# Design review: a nanobody against a YCII-related protein

## The starting design and its site

The starting design is a 117-residue nanobody that sits across loops and helices of a YCII-related domain-containing protein from Micrococcales. Every structure here is a prediction, and every judgement of binding is inferred from those structures without measurement.

Target sequence: MSDDGRPSNLTSPDERTTSPTTDRYDESEDDMPEDDLPETVWFALQHSRGPTVPAGTAVADDPGIAEHYAFLRRRLAAGQLVAAGPLADEPGAGLTVLAVDTLDEAERLATRDDQSVVAGVLTVRVRPWRVVLRGSAR

Starting nanobody: QVQLVESGGGLVQAGGSLRLSCAASGIDVSKVNMAWYRQDPGKQRALVARILSNGNILYDDSVKGRFTISRDNAKNTVHLQMNSLKPEDTAVYYCNAYDSRLNKVYWGQGTQVTVSS

Backbone model:
Amino acid sequence: MSDDGRPSNLTSPDERTTSPTTDRYDESEDDMPEDDLPETVWFALQHSRGPTVPAGTAVADDPGIAEHYAFLRRRLAAGQLVAAGPLADEPGAGLTVLAVDTLDEAERLATRDDQSVVAGVLTVRVRPWRVVLRGSAR
Amino acid sequence: QVQLVESGGGLVQAGGSLRLSCAASGIDVSKVNMAWYRQDPGKQRALVARILSNGNILYDDSVKGRFTISRDNAKNTVHLQMNSLKPEDTAVYYCNAYDSRLNKVYWGQGTQVTVSS
Repeated sequence: MSDDGRPSNLTSPDERTTSPTTDRYDESEDDMPEDDLPETVWFALQHSRGPTVPAGTAVADDPGIAEHYAFLRRRLAAGQLVAAGPLADEPGAGLTVLAVDTLDEAERLATRDDQSVVAGVLTVRVRPWRVVLRGSAR
Repeated sequence: QVQLVESGGGLVQAGGSLRLSCAASGIDVSKVNMAWYRQDPGKQRALVARILSNGNILYDDSVKGRFTISRDNAKNTVHLQMNSLKPEDTAVYYCNAYDSRLNKVYWGQGTQVTVSS
């Protein structure tokens, strides 16, 4: 559960009275422990309407969209899915966030395992996303 | 200059069969995704059957068990065998190719299929 301990190296420098050679606490943002912390990178899969869906036809009506949902269920079952869903402001647009180890793996999954992308029902852009802050809001 | 030329359409009685062919030039049918679409008057084109370059095949539910898509790599041709035809299968049928490496879609000119009751 808590395997990413912050270095509790906040020194108590208040005894030093005269000659701070380095402002230790004033530069805590620059401290090596924050630079050494493991970086979480997830992968955003941005989906859009693909080129094989005829003009005027909704992506949701293409029989191949079922392959996209099958892809998502596989990622969920593998523990790799952070979240997924349609973007409400554009029909056919979606966002999927994967927790996998590398960009190459995310790209392979997104472009080769998702048969809706292989078929051109959806297009995808895979973007590494450095997770700097996580909230707990719903 | 990719060209897709459909043939094999025509008039047939209900319960009969037709075999549509799509001859391709300028692309290799084994390396792209090939499909058949249909268009009813006043409507948008709709997928009938698709064969991916990796061999995966998808059919619209309305044609499952009656239609078969196939690829003949030696002749650079894709076929749609249409069995047990119904009047509601009447439409213009289009060959389609999708080259995923180039993200390009190509269409044929269409062939009319008419199924008389």

Numbering runs sequentially along each chain, without an antibody scheme.

In CDR1, Asn33 hydrogen-bonds to the backbone of target Val118. In CDR2, Arg50 forms a salt bridge with target Asp62, Leu52 covers target Val118 and Ala119, Asn54 and Asn56 hydrogen-bond to target Gln115, and Leu58 rests on target Pro63. Tyr98 of CDR3 spans target Pro51, Thr52, Ala119 and Gly120. The framework also contributes, with Tyr37 hydrogen-bonding to the backbone of target Thr52 and Leu47 meeting target Pro63.

Each variant makes replacements in the baseline, the best nanobody so far, and is compared with it.

## The loops facing target Val118 and Pro63

The first variant changes lysine 31 to asparagine and serine 100 to leucine, and the modelled interface improves. Position 31 in CDR1 has no lasting target contact either way. In CDR3, Ser100 only grazes target Val118, whereas leucine settles against it. That added packing is a plausible cause, although the replacements are not separated. Both enter the baseline.

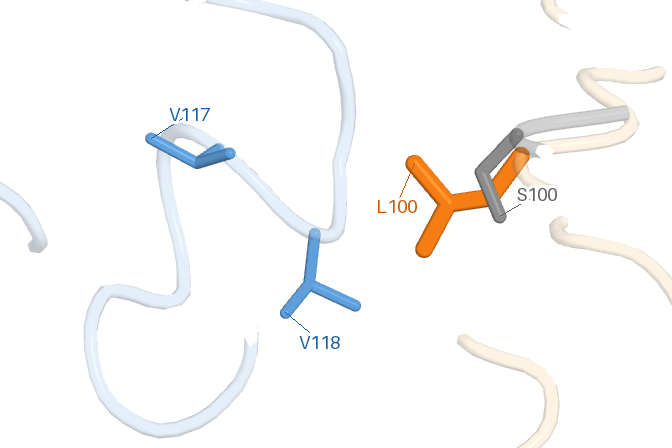
Serine 100 (gray, the old side chain) to leucine (orange, the new), beside target Val117 and Val118 (blue). Only one of the repeated predictions is pictured each time, with dashes for its possible hydrogen bonds; the description keeps to bonds found in a majority of the models.

Changing arginine 50 to lysine, leucine 58 to isoleucine and tyrosine 98 to arginine is predicted to be severely damaging. No reliable binding arrangement emerges, so the new contacts cannot be read. The salt bridge to target Asp62 and the tyrosine's broad footprint are disturbed together, and blame cannot be apportioned.

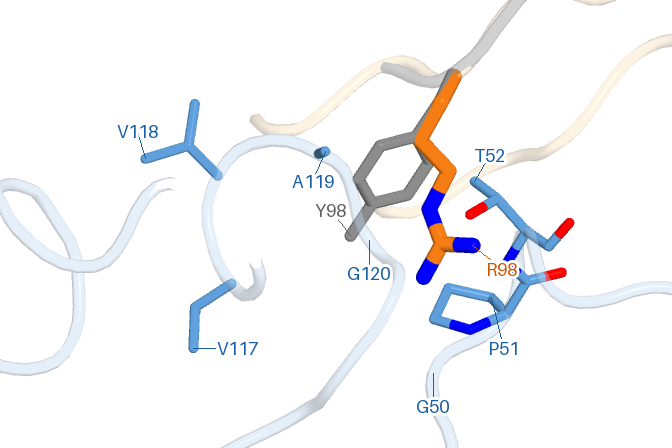
Tyrosine 98 to arginine, overlaid on the earlier pose, near target Pro51, Thr52, Ala119 and Gly120.

With leucine 58 to methionine alone, the modelled interface improves. This CDR2 side chain leaves target Pro63 and reaches target Gly64, Gln115 and Ala119. Methionine's longer, unbranched chain probably bridges these helical segments more easily. Although binder Arg45 loses target Pro54 and binder Val105 loses target Thr52, Met58 is carried forward.

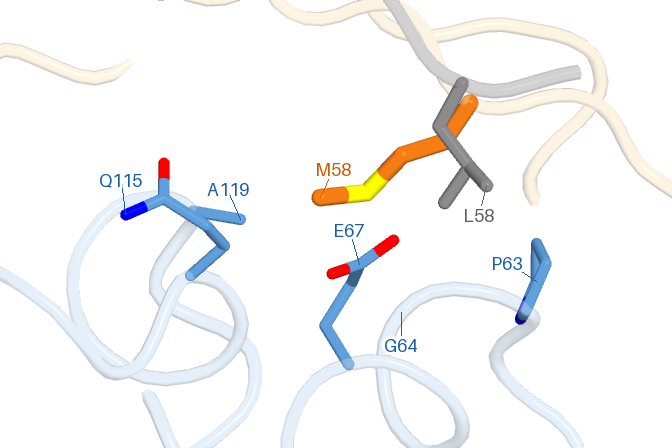
Leucine 58 to methionine, with target Pro63, Gly64, Gln115 and Ala119.

## The patch around target Ala119

Asparagine 33 to lysine is predicted to be highly damaging. The hydrogen bond to the backbone of target Val118 gives way to simple contact with target Ala119, and binder Arg50 switches its salt bridge from target Asp62 to Glu67. A short amide apparently fits where a long, charged chain unsettles its neighbours.

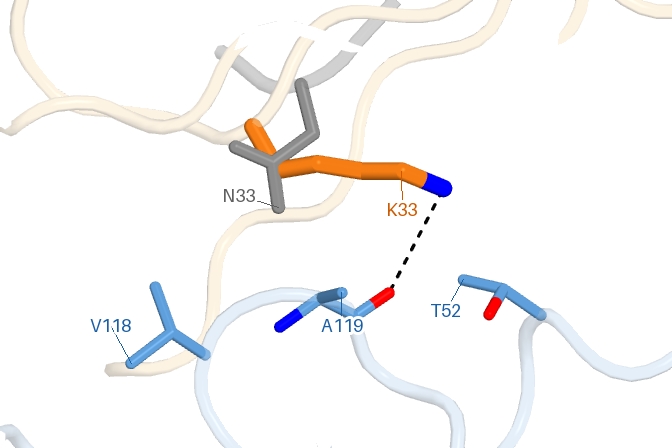
Asparagine 33 to lysine, near target Thr52, Val118 and Ala119.

When leucine 52 to valine accompanies leucine 100 to phenylalanine, the modelled interface deteriorates sharply. The shorter valine only skims target Val118 and Ala119, while phenylalanine extends position 100's reach from target Val118 to Thr111 and Val117. Lost packing at position 52 may outweigh that gain, but neither replacement is tested alone.

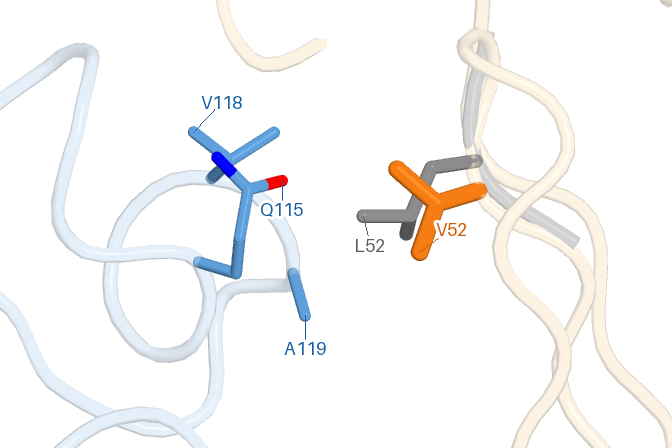
Leucine 52 to valine, facing target Gln115, Val118 and Ala119.

Arginine 50 to leucine, by itself, is predicted to be very damaging, and the nanobody no longer docks convincingly. Leucine cannot pair with target Asp62, which suggests that nonpolar bulk is no substitute for arginine's charge and reach.

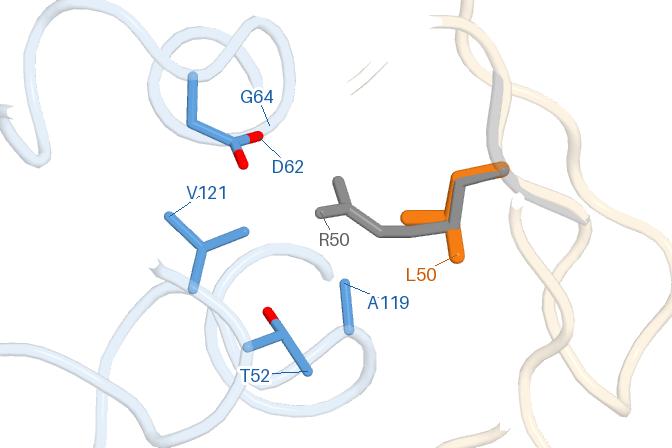
Leucine replacing arginine 50, overlaid on the earlier pose, near target Thr52, Asp62 and Ala119.

The next variant combines asparagine 54 to arginine, tyrosine 98 to leucine and leucine 100 to isoleucine. The modelled interface deteriorates. Position 54 loses its hydrogen bond to target Gln115, Leu98 retains only target Pro51, and Ile100 merely brushes target Val118 and nearby residues. Any of these losses could contribute, and a new contact between binder Asn103 and target Pro51 does not compensate.

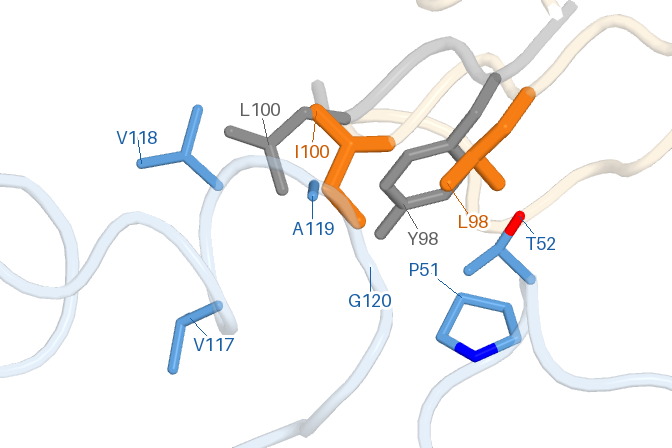
Tyrosine 98 to leucine and leucine 100 to isoleucine, with target Pro51, Thr52 and Val117 through Gly120.

## The flanks at target Gln115 and Pro51

Together, asparagine 56 to leucine, arginine 101 to serine and valine 105 to glutamine are predicted to be advantageous. Asn56 by now makes only faint contact with target Gln115, whereas leucine lies against both it and target Glu67, presumably along their carbon stems. In CDR3, glutamine replaces valine's packing with a hydrogen bond to the backbone of target Pro51, while position 101 stays unengaged. Binder Arg50 also gains hydrogen bonds to target Thr52, though it loses target Ala119. Credit belongs to the set, and all three join the baseline.

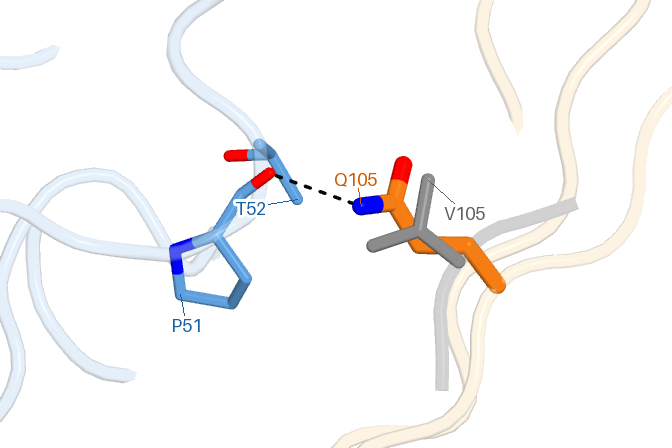
Valine 105 to glutamine, beside target Pro51 and Thr52.

Tyrosine 98 to tryptophan is predicted to be tolerated, with essentially no change. The larger ring covers the same target residues, Pro51, Thr52, Ala119 and Gly120, suggesting that a broad aromatic face matters more than tyrosine's hydroxyl. The baseline keeps tyrosine.

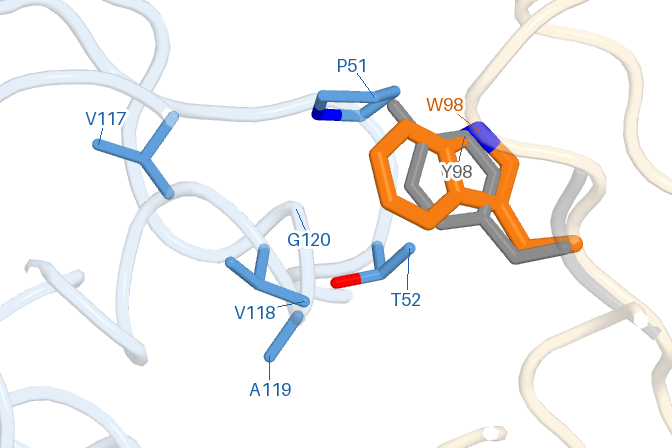
Tyrosine 98 to tryptophan, against target Pro51, Thr52, Ala119 and Gly120.

After leucine 52 to proline and tyrosine 59 to arginine, the modelled interface deteriorates badly. Proline loosens the contact with target Ala119 and may distort CDR2, and binder Leu100 loses target Val118. Position 59 remains marginal to target Pro63 with either side chain, so proline is the likelier, though unproven, cause.

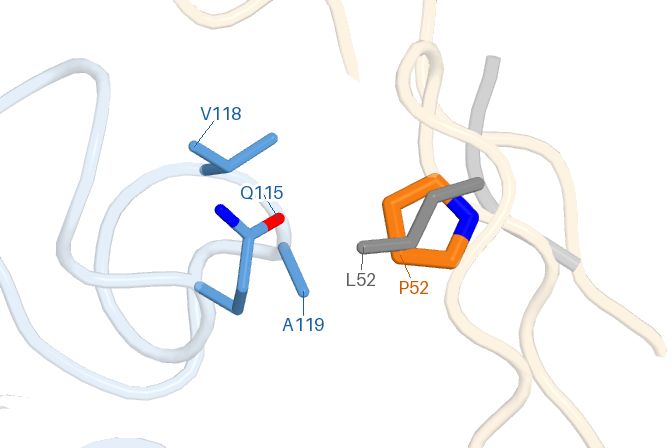
Leucine 52 to proline, near target Gln115, Val118 and Ala119.

Leucine 100 to aspartate leaves the modelled interface about level. Aspartate still rests against target Val118 despite its charge. This position therefore seems not to require hydrophobicity, which tempers any such reading of the first variant. Leucine stays.

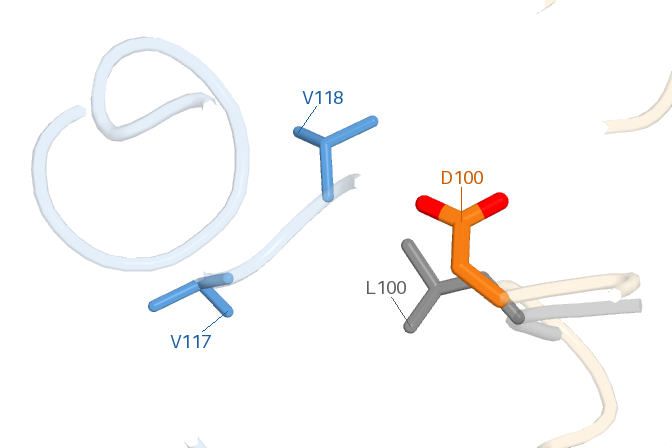
Leucine 100 to aspartate, beside target Val117 and Val118.

Combining leucine 52 to isoleucine, leucine 56 to arginine and tyrosine 98 to aspartate is predicted to be severely damaging. The complex has no dependable geometry to inspect. A small charged group would be a poor stand-in for the ring over target Pro51 and Gly120, but the CDR2 replacements may contribute too.

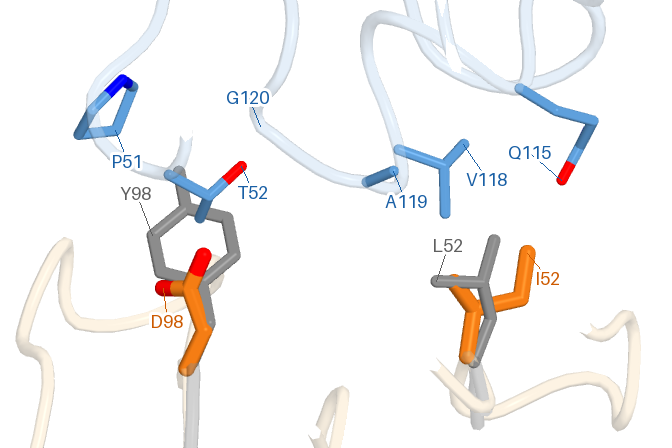
Tyrosine 98 to aspartate and leucine 52 to isoleucine, overlaid on the earlier pose, near target Pro51, Gln115 and Ala119.

Another variant takes asparagine 33 to alanine, leucine 52 to asparagine and tyrosine 98 to aspartate. The modelled interface deteriorates drastically, again leaving the nanobody's placement uncertain. Alanine cannot supply the side-chain hydrogen bond to target Val118, and both nonpolar surfaces over target Ala119 become polar. Their separate costs are unknown.

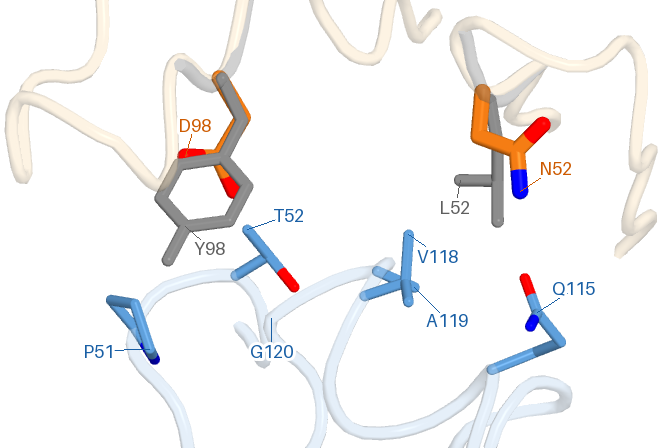
Tyrosine 98 to aspartate and leucine 52 to asparagine, overlaid on the earlier pose, near target Thr52, Val118 and Ala119.

## The target's Pro51–Thr52 loop and its neighbours

Arginine 50 to lysine with leucine 100 to isoleucine is predicted to be damaging. Lysine hydrogen-bonds to the side chain of target Thr52 and the backbone of target Ala119, but loses the Thr52 backbone bond and the salt bridge to target Asp62. Isoleucine keeps the contact with target Val118. The loss probably arises at position 50, where arginine's forked tip can serve several partners at once.

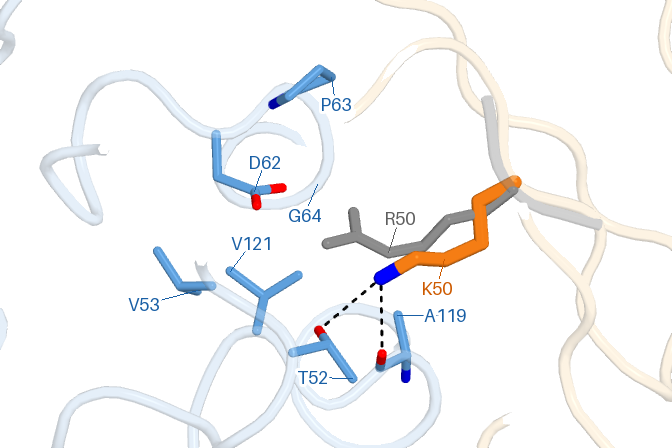
Arginine 50 to lysine, among target Thr52, Asp62 and Ala119.

On changing glutamine 105 to alanine, the modelled interface deteriorates. The hydrogen bond to the backbone of target Pro51 disappears, and alanine makes no lasting contact in its place. This isolated replacement supports a real role for glutamine in the model.

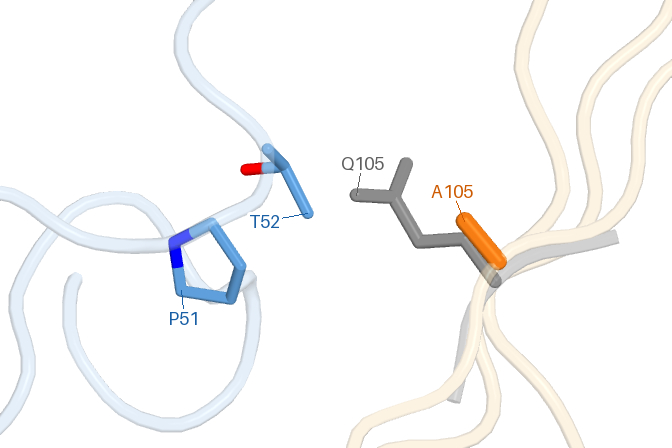
Glutamine 105 to alanine, beside target Pro51 and Thr52.

Leucine 52 to phenylalanine is predicted to be highly damaging. The ring keeps target Ala119 and adds target Gln115, while binder Met58 shifts from target Ala119 to Glu67. The contacts alone do not explain so large a loss. Since smaller residues also appear only in poor variants, the site may need leucine's particular shape.

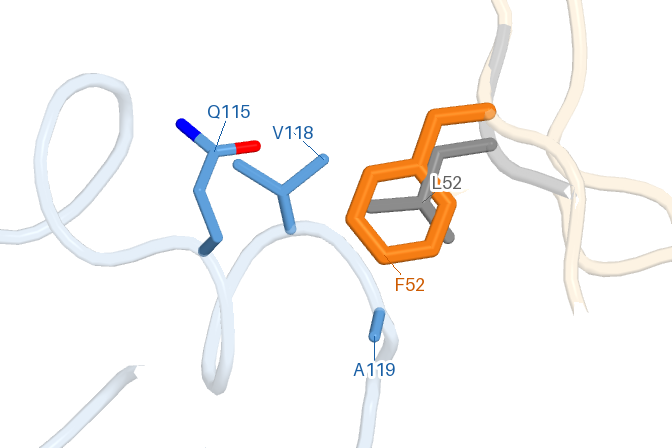
Leucine 52 to phenylalanine, with target Gln115, Val118 and Ala119.

With asparagine 33 to tyrosine and arginine 50 to methionine, the modelled interface deteriorates severely and no credible complex forms. Methionine cannot reproduce the polar links to target Thr52 and Asp62, and tyrosine may crowd target Val118. Either could suffice.

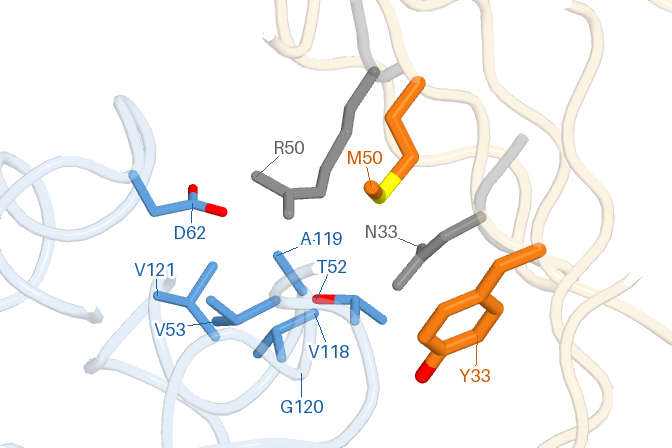
Arginine 50 to methionine and asparagine 33 to tyrosine, overlaid on the earlier pose, near target Thr52, Asp62 and Val118.

## The whole interface

The best design carries Asn31, Leu56, Met58, Leu100, Ser101 and Gln105. Its modelled interface is confidently placed and much improved over the start.

Final nanobody: QVQLVESGGGLVQAGGSLRLSCAASGIDVSNVNMAWYRQDPGKQRALVARILSNGLIMYDDSVKGRFTISRDNAKNTVHLQMNSLKPEDTAVYYCNAYDLSLNKQYWGQGTQVTVSS

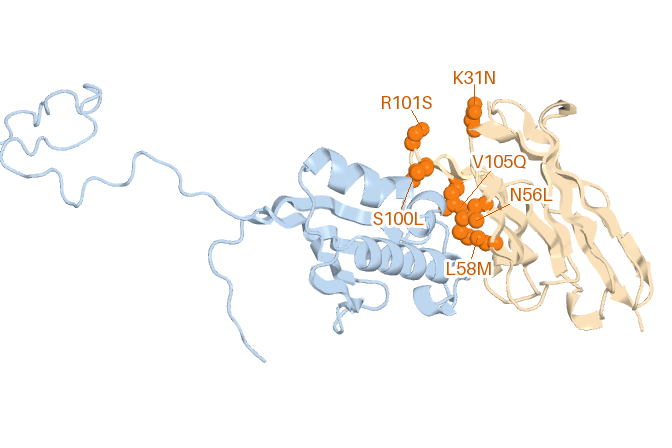
The final complex, with the target pale blue, the nanobody pale orange and side chains that differ from the start as orange spheres.

The predictions favor a core of four binder residues: Arg50 linking target Thr52 and Asp62, Asn33 bonding to the backbone of target Val118, Leu52 fitted against target Ala119, and tyrosine or tryptophan at 98 covering target Pro51, Thr52, Ala119 and Gly120. Around it, they favor flexible methionine at 58 and glutamine at 105, which reaches the backbone of target Pro51. Leu56 and Asn54 near target Gln115 have weaker support, being changed only in combinations. Position 100 accepts either leucine or aspartate.

They disfavor losing arginine at 50, placing a long or bulky residue at 33, or reshaping position 52. Small or charged residues at 98 also look risky, though that evidence comes only from combined replacements.